Researcher: An exposed isoleucine sits among positively charged side chains on a helix of our target, BolA-like protein 3 from Protostomia.

The target sequence is: MLRIFRSARLYLPAIARRGYCDANIDLTEGEKKIISVLKTKFPSATKVEAQDISGGCGAMYTVFVEAEEFRGQRTIKQHRMVNEALKEEIKDMHGLRITTGVPG

The starting nanobody is: QVQLQESGGGLVQAGGSLRLSCAASGFTGPIDYMGWYRQAPGKEREFVAAIDGDGNLDYADSVKGRFTISRDNAKNTVYLQMNSLKPEDTAVYYCAAAEYSDGGSIFYWGQGTQVTVSS

Predicted complex (target, then binder):
């Protein structure tokens, strides 16, 4: 186990998401935190999803928010609203992928 | 590898001016948003100004008329001209840029540059 991790780290030294972090279907603590913040900031949201895409290390996330607040807004404005809602959480990230939707 | 490099911060007296620059590199797709955020000690990070890929501008109310955002698309560089600076403008200023990809926007941030306005 330790030997395999060292080989993986040596082979992929610059990508933290492929390091020791466990990839499973349960939400990480970071994912849970992001979802909680987004639900608080967008109380009308019909869907809120977050996934650590850095292998559980918290360096990169993808999020999806479906909320009525986005209706009539340009897509980049919708994405900026989500980015600004996470202004404290992004301090620990290298990047954040944002997608948005309007309820049907 | 995406990088944003801020420059132009420093110490300035109230009423003075500074110009911040942020050079973006490592993007493989179109940069659909560039902007500035700031964080003062003990406060939350706040939006300052942005310019999108269509040239639309947006400013926080606290900086309207004093700050001007502009962009050099050939250099993938955004500028923030800050005039009539006040002590409350003291903060770390962070560059942000977003790349459009497959229906989503990927936001990246720089390490920040310190602006200090003395009274």

Modeller: Numbering runs sequentially along each chain, without an antibody scheme. All structures and outcomes here are computed predictions, not measurements, and real binding may differ.

Researcher: The binder's G103, in CDR3, grazes target H79 and T99. Does G103L bring stronger binding than the starting design, our first parent?

Modeller: No, predicted binding weakens. The mutant has no reliable pose, so I can only suggest that the loop needs glycine's flexibility or small size here.

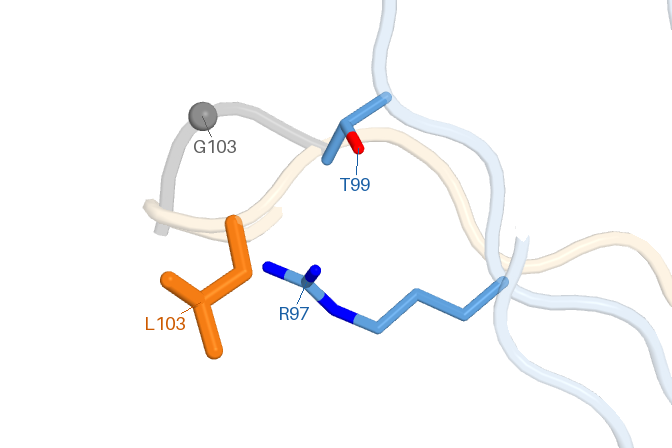
G103L laid onto the parent's pose near target R97 and T99, with the old side chain gray, the new one orange and target residues blue. The close-ups each come from a single predicted structure, whose polar contacts are dashed; the text follows the consensus of the predictions, so the two can differ.

Researcher: In CDR3, S105 rests against target H79, hydrogen bonds to it, and pairs backbones with I98. Can S105E be regarded as beneficial?

Modeller: No, it is predicted to be highly detrimental, and no convincing complex emerges. A long, charged glutamate probably cannot fit where serine's small hydroxyl meets the histidine.

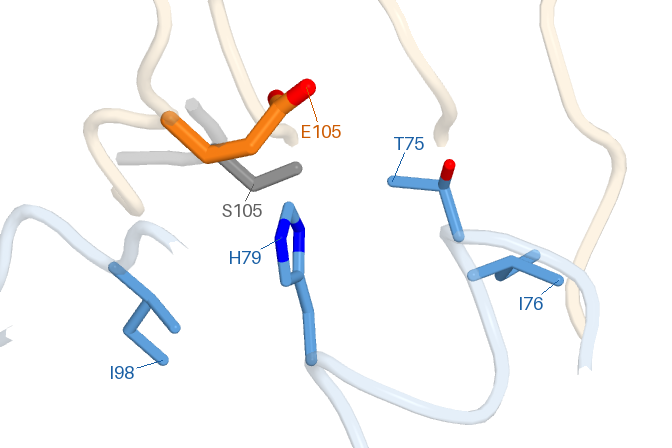
S105E with target T75, I76, H79 and I98.

Researcher: D32 in CDR1 only brushes target I76. Is D32N an upgrade?

Modeller: Yes, a large predicted upgrade, and it becomes the parent. N32 packs against I76, while binder Y108 gains contact with target H94 and G95. A neutral amide may be easier to place beside isoleucine than a charge.

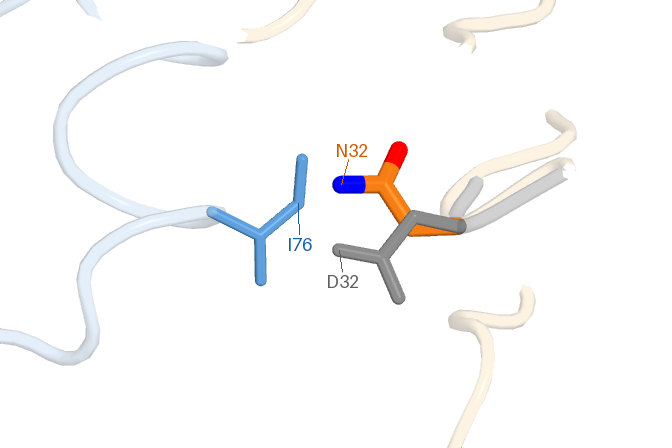
D32N with target I76.

Researcher: Next in CDR1, Y33 lies against target I76 and R80. True or false: Y33V would cost binding.

Modeller: True, the predicted loss is large, and the binder cannot be placed with confidence. Valine is probably too short to cover both residues as a ring does.

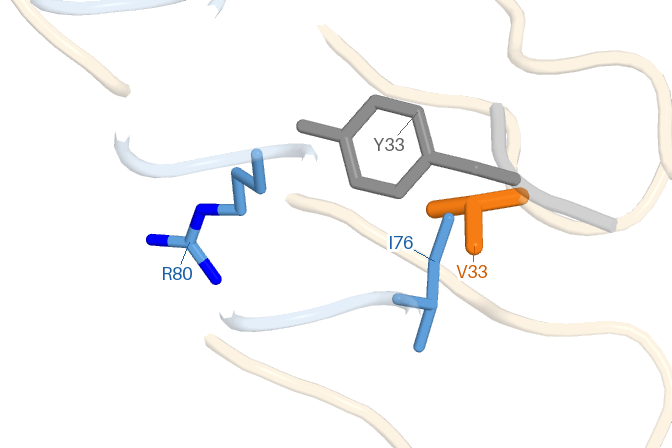
Y33V laid onto the parent's pose near target I76 and R80.

Researcher: G104 in CDR3 skims target H79, R97, I98 and T99. Is binding gained or reduced with G104A?

Modeller: Gained, in the prediction, so the edit carries forward. A104 packs against R97. Binder S105 adds a backbone hydrogen bond to target H79, while binder S101 loses its bond to R97. The methyl group may add packing and steady the loop.

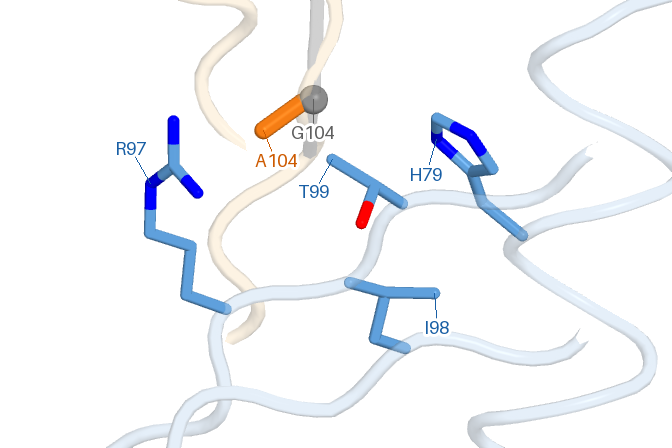
G104A with target H79, R97, I98 and T99.

Researcher: G29 in CDR1 has no consistent target contact. Does G29N strengthen binding?

Modeller: No, predicted binding roughly matches the parent, which stays. Asparagine finds no steady partner either, presumably because this position lies outside the interface.

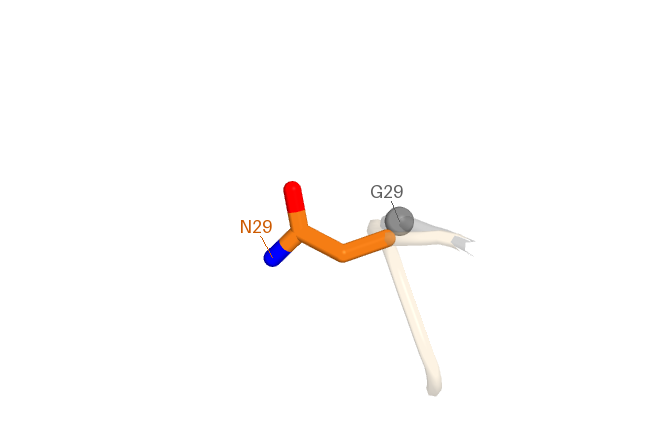
G29N, with no target residue close enough to draw.

Researcher: In CDR2, N56 grazes target R74, and D58 forms a salt bridge with target R80. Can N56G/D58G be considered beneficial?

Modeller: No, it is modelled as detrimental. Neither glycine holds a contact, although binder Y108 gains packing with target M60, and binder W109 with target H94 and G95. The lost salt bridge is a plausible cause, but the edits' effects cannot be separated.

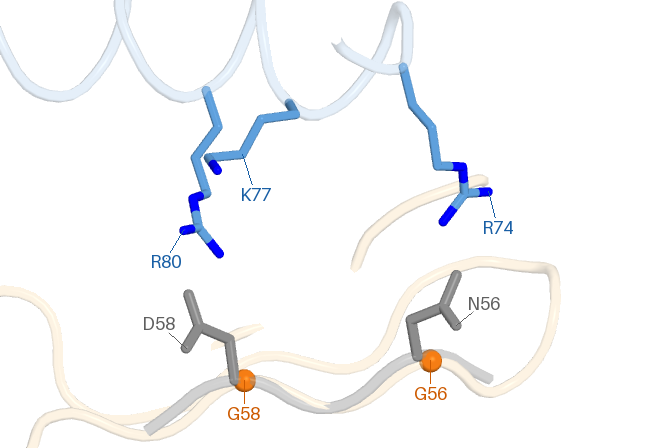
N56G/D58G with target R74, K77 and R80.

Researcher: D54 in CDR2 pairs with the charge of target R74. F107 in CDR3 nestles against target H79, N83 and I98 and bonds backbone to backbone with L96. Is D54G/F107W an upgrade?

Modeller: No, a steep predicted downgrade. G54 loses the salt bridge, while W107 keeps the old contacts and adds target R80. Binder Y100 reaches target T75, but binder S105 loses its backbone bond to H79. The missing charge, the bulkier ring or both could be responsible.

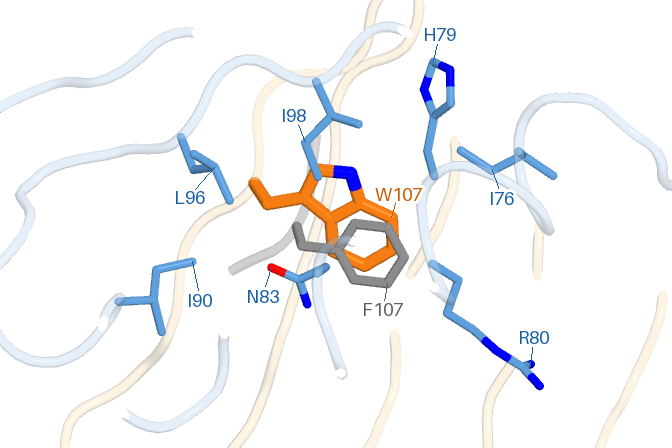
F107W with target I76, H79, R80, N83, I90, L96 and I98.

Researcher: Back to binder D58 and its bridge to target R80. True or false: D58W would cost binding.

Modeller: True, predicted binding falls. Tryptophan lies against R80 but cannot pair with its charge, suggesting that an acid is worth more here than extra surface.

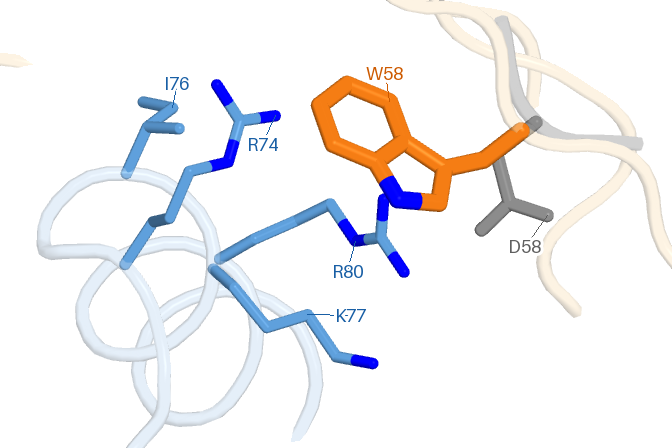
D58W with target R74, I76, K77 and R80.

Researcher: Binder N32 sits against target I76. Is binding gained or reduced with N32S?

Modeller: Reduced, as modelled. Serine hardly reaches I76. It is also neutral, so removing the original charge seems to be only part of asparagine's advantage.

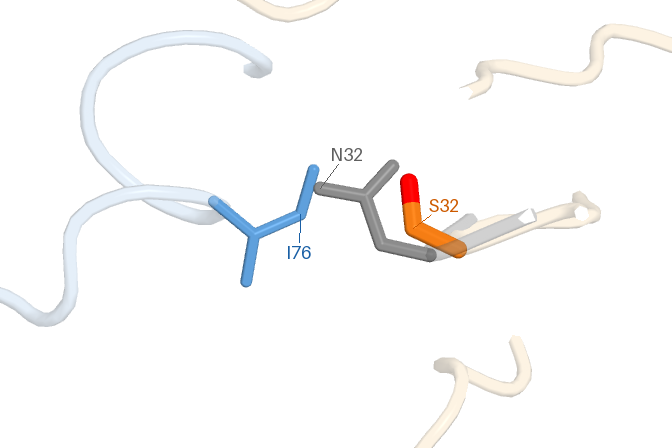
N32S with target I76.

Researcher: Y108 in CDR3 covers target H94 and G95. Does Y108N bring stronger binding?

Modeller: No, predicted binding weakens sharply. Asparagine only skims those residues. Glycine leaves the target's backbone accessible, and a broad, flat ring probably covers it better than a small amide.

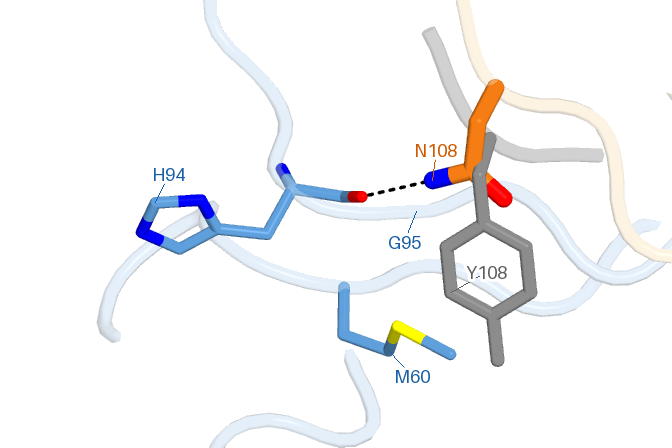
Y108N with target M60, H94 and G95.

Researcher: Binder N32 contacts target I76, and binder N56 brushes target R74. Can N32G/N56S be regarded as beneficial?

Modeller: No, it is expected to be detrimental. G32 loses contact and S56 still brushes R74, while binder Y100 now meets I76. A cost at position 32 would fit the N32S result, though N56S may contribute.

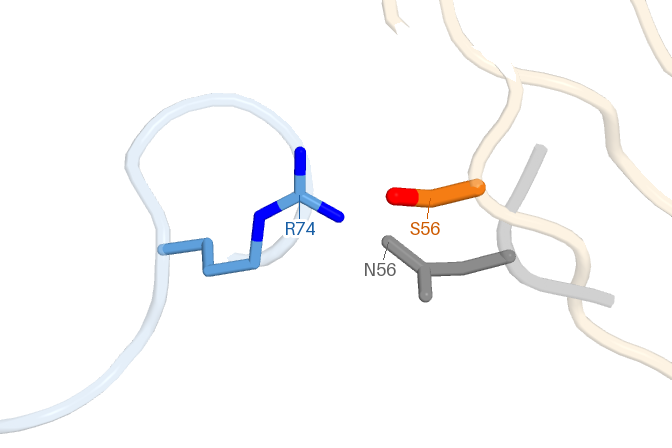
N56S with target R74.

Researcher: Binder Y33 leans on target I76 and R80, and D52 in CDR2 bridges to target R74. Is Y33F/D52E an upgrade?

Modeller: Yes, a predicted upgrade, and the new parent. F33 keeps the ring's contacts. E52 forms salt bridges with target R74, K77 and R80 and packs against I76 and K77. Binder F107 gains contact with R80, and binder W109 with target G95 and L96. Glutamate's longer reach plausibly suits this basic cluster, but neither edit can take sole credit.

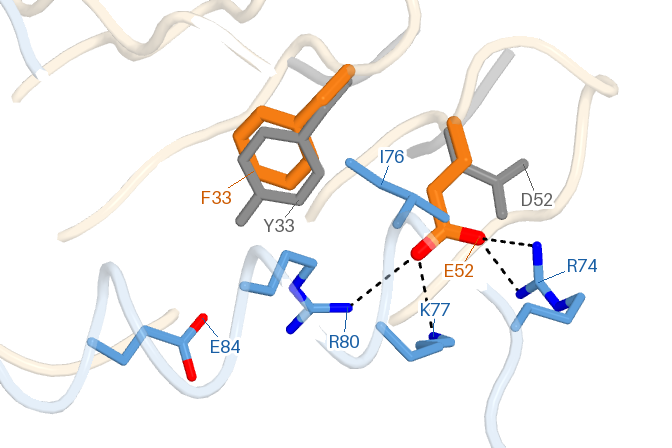
Y33F/D52E with target R74, I76, K77, R80 and E84.

Researcher: In this parent, N32 only grazes target I76. True or false: N32P would cost binding.

Modeller: True, some predicted binding is lost. Proline packs against I76, yet binder D54 loses its bridge to target R74, and binder W109 its contact with target G95 and L96. Touching I76 is apparently not enough, and proline's rigid backbone may shift the binder's seating.

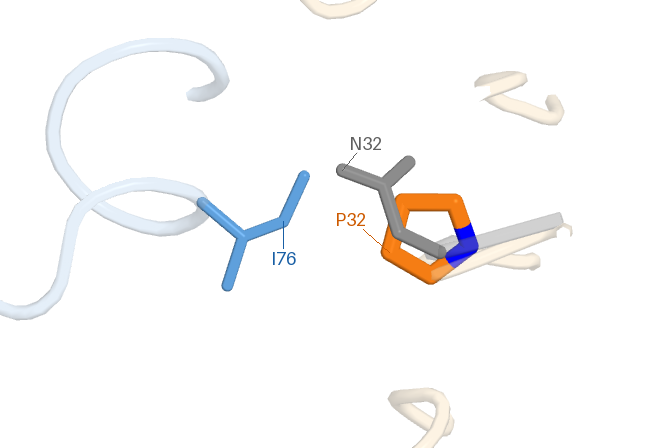
N32P with target I76.

Researcher: Binder F107 now sits among target H79, R80, N83 and I98, with its backbone bonded to L96. Is binding gained or reduced with F107Q?

Modeller: Greatly reduced in the prediction, with no dependable pose. Flexible, polar glutamine probably cannot replace an aromatic ring between the target's helix and strand.

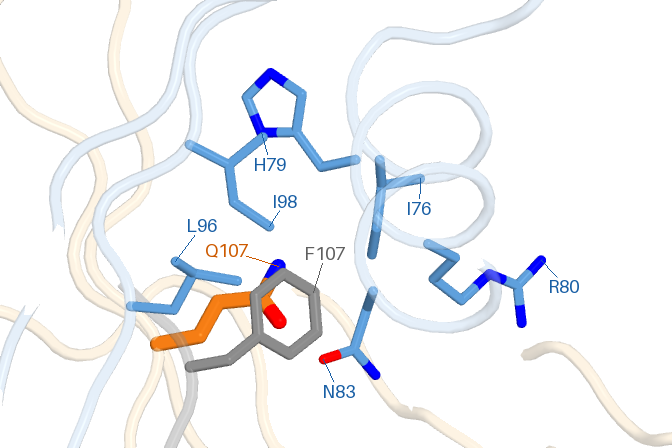
F107Q with target I76, H79, R80, N83, L96 and I98.

Researcher: Binder E52 bridges to target R74, K77 and R80 and touches I76, while binder A104 rests on target R97. Does E52D/A104G strengthen binding?

Modeller: No, predicted binding is far weaker. D52 keeps only the R74 bridge and I76 packing, and G104 merely skims the target. Binder D54 loses its bridge, and binder W109 its contact with target G95 and L96. Binder N32, N56 and S101 gain contacts with target I76, R74 and R97 respectively, without making up the loss. Shorter reach and the missing methyl may both matter.

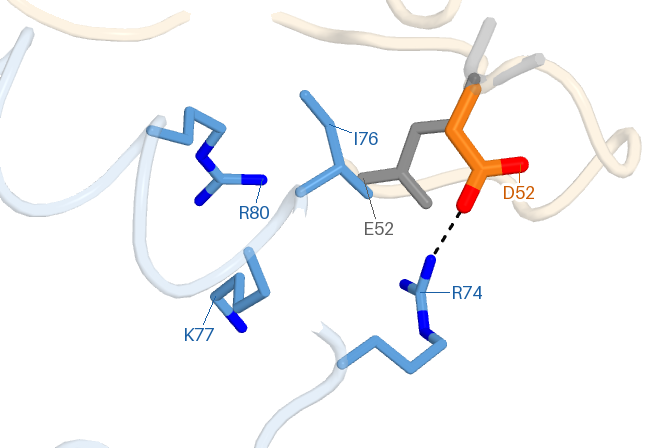
E52D with target R74, I76, K77 and R80.

Researcher: Which design ranks best overall?

Modeller: The one carrying D32N/Y33F/D52E/G104A. It is predicted to bind far better than the start, with a confidently modelled interface.

Its sequence is: QVQLQESGGGLVQAGGSLRLSCAASGFTGPINFMGWYRQAPGKEREFVAAIEGDGNLDYADSVKGRFTISRDNAKNTVYLQMNSLKPEDTAVYYCAAAEYSDGASIFYWGQGTQVTVSS

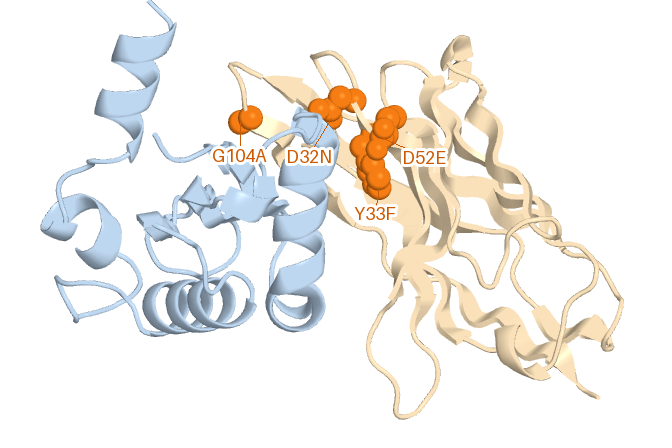
The whole final complex, with the target pale blue, the binder pale orange and side chains that differ from the start as orange spheres.

Researcher: What does this target want from a binder?

Modeller: The predictions favor acids at binder positions 52, 54 and 58 facing target R74, K77 and R80, with the longer glutamate at 52. Beside target I76, they favor asparagine at binder position 32 and an aromatic ring at 33.

They also favor a CDR3 that pairs backbones with target L96 and I98, with glycine at 103, alanine at 104 and serine at 105. Phenylalanine at binder position 107 fits between helix and strand, and tyrosine at 108 covers target H94 and G95. In the framework, Y37 meets target E84, E44 meets target K87, and W109 meets target I90, G95 and L96, though no mutant tests those positions.

The predictions argue against replacing the aromatic rings with smaller or polar side chains, stripping the CDR2 acids, putting leucine at 103 or glutamate at 105, and shortening or rigidifying residue 32.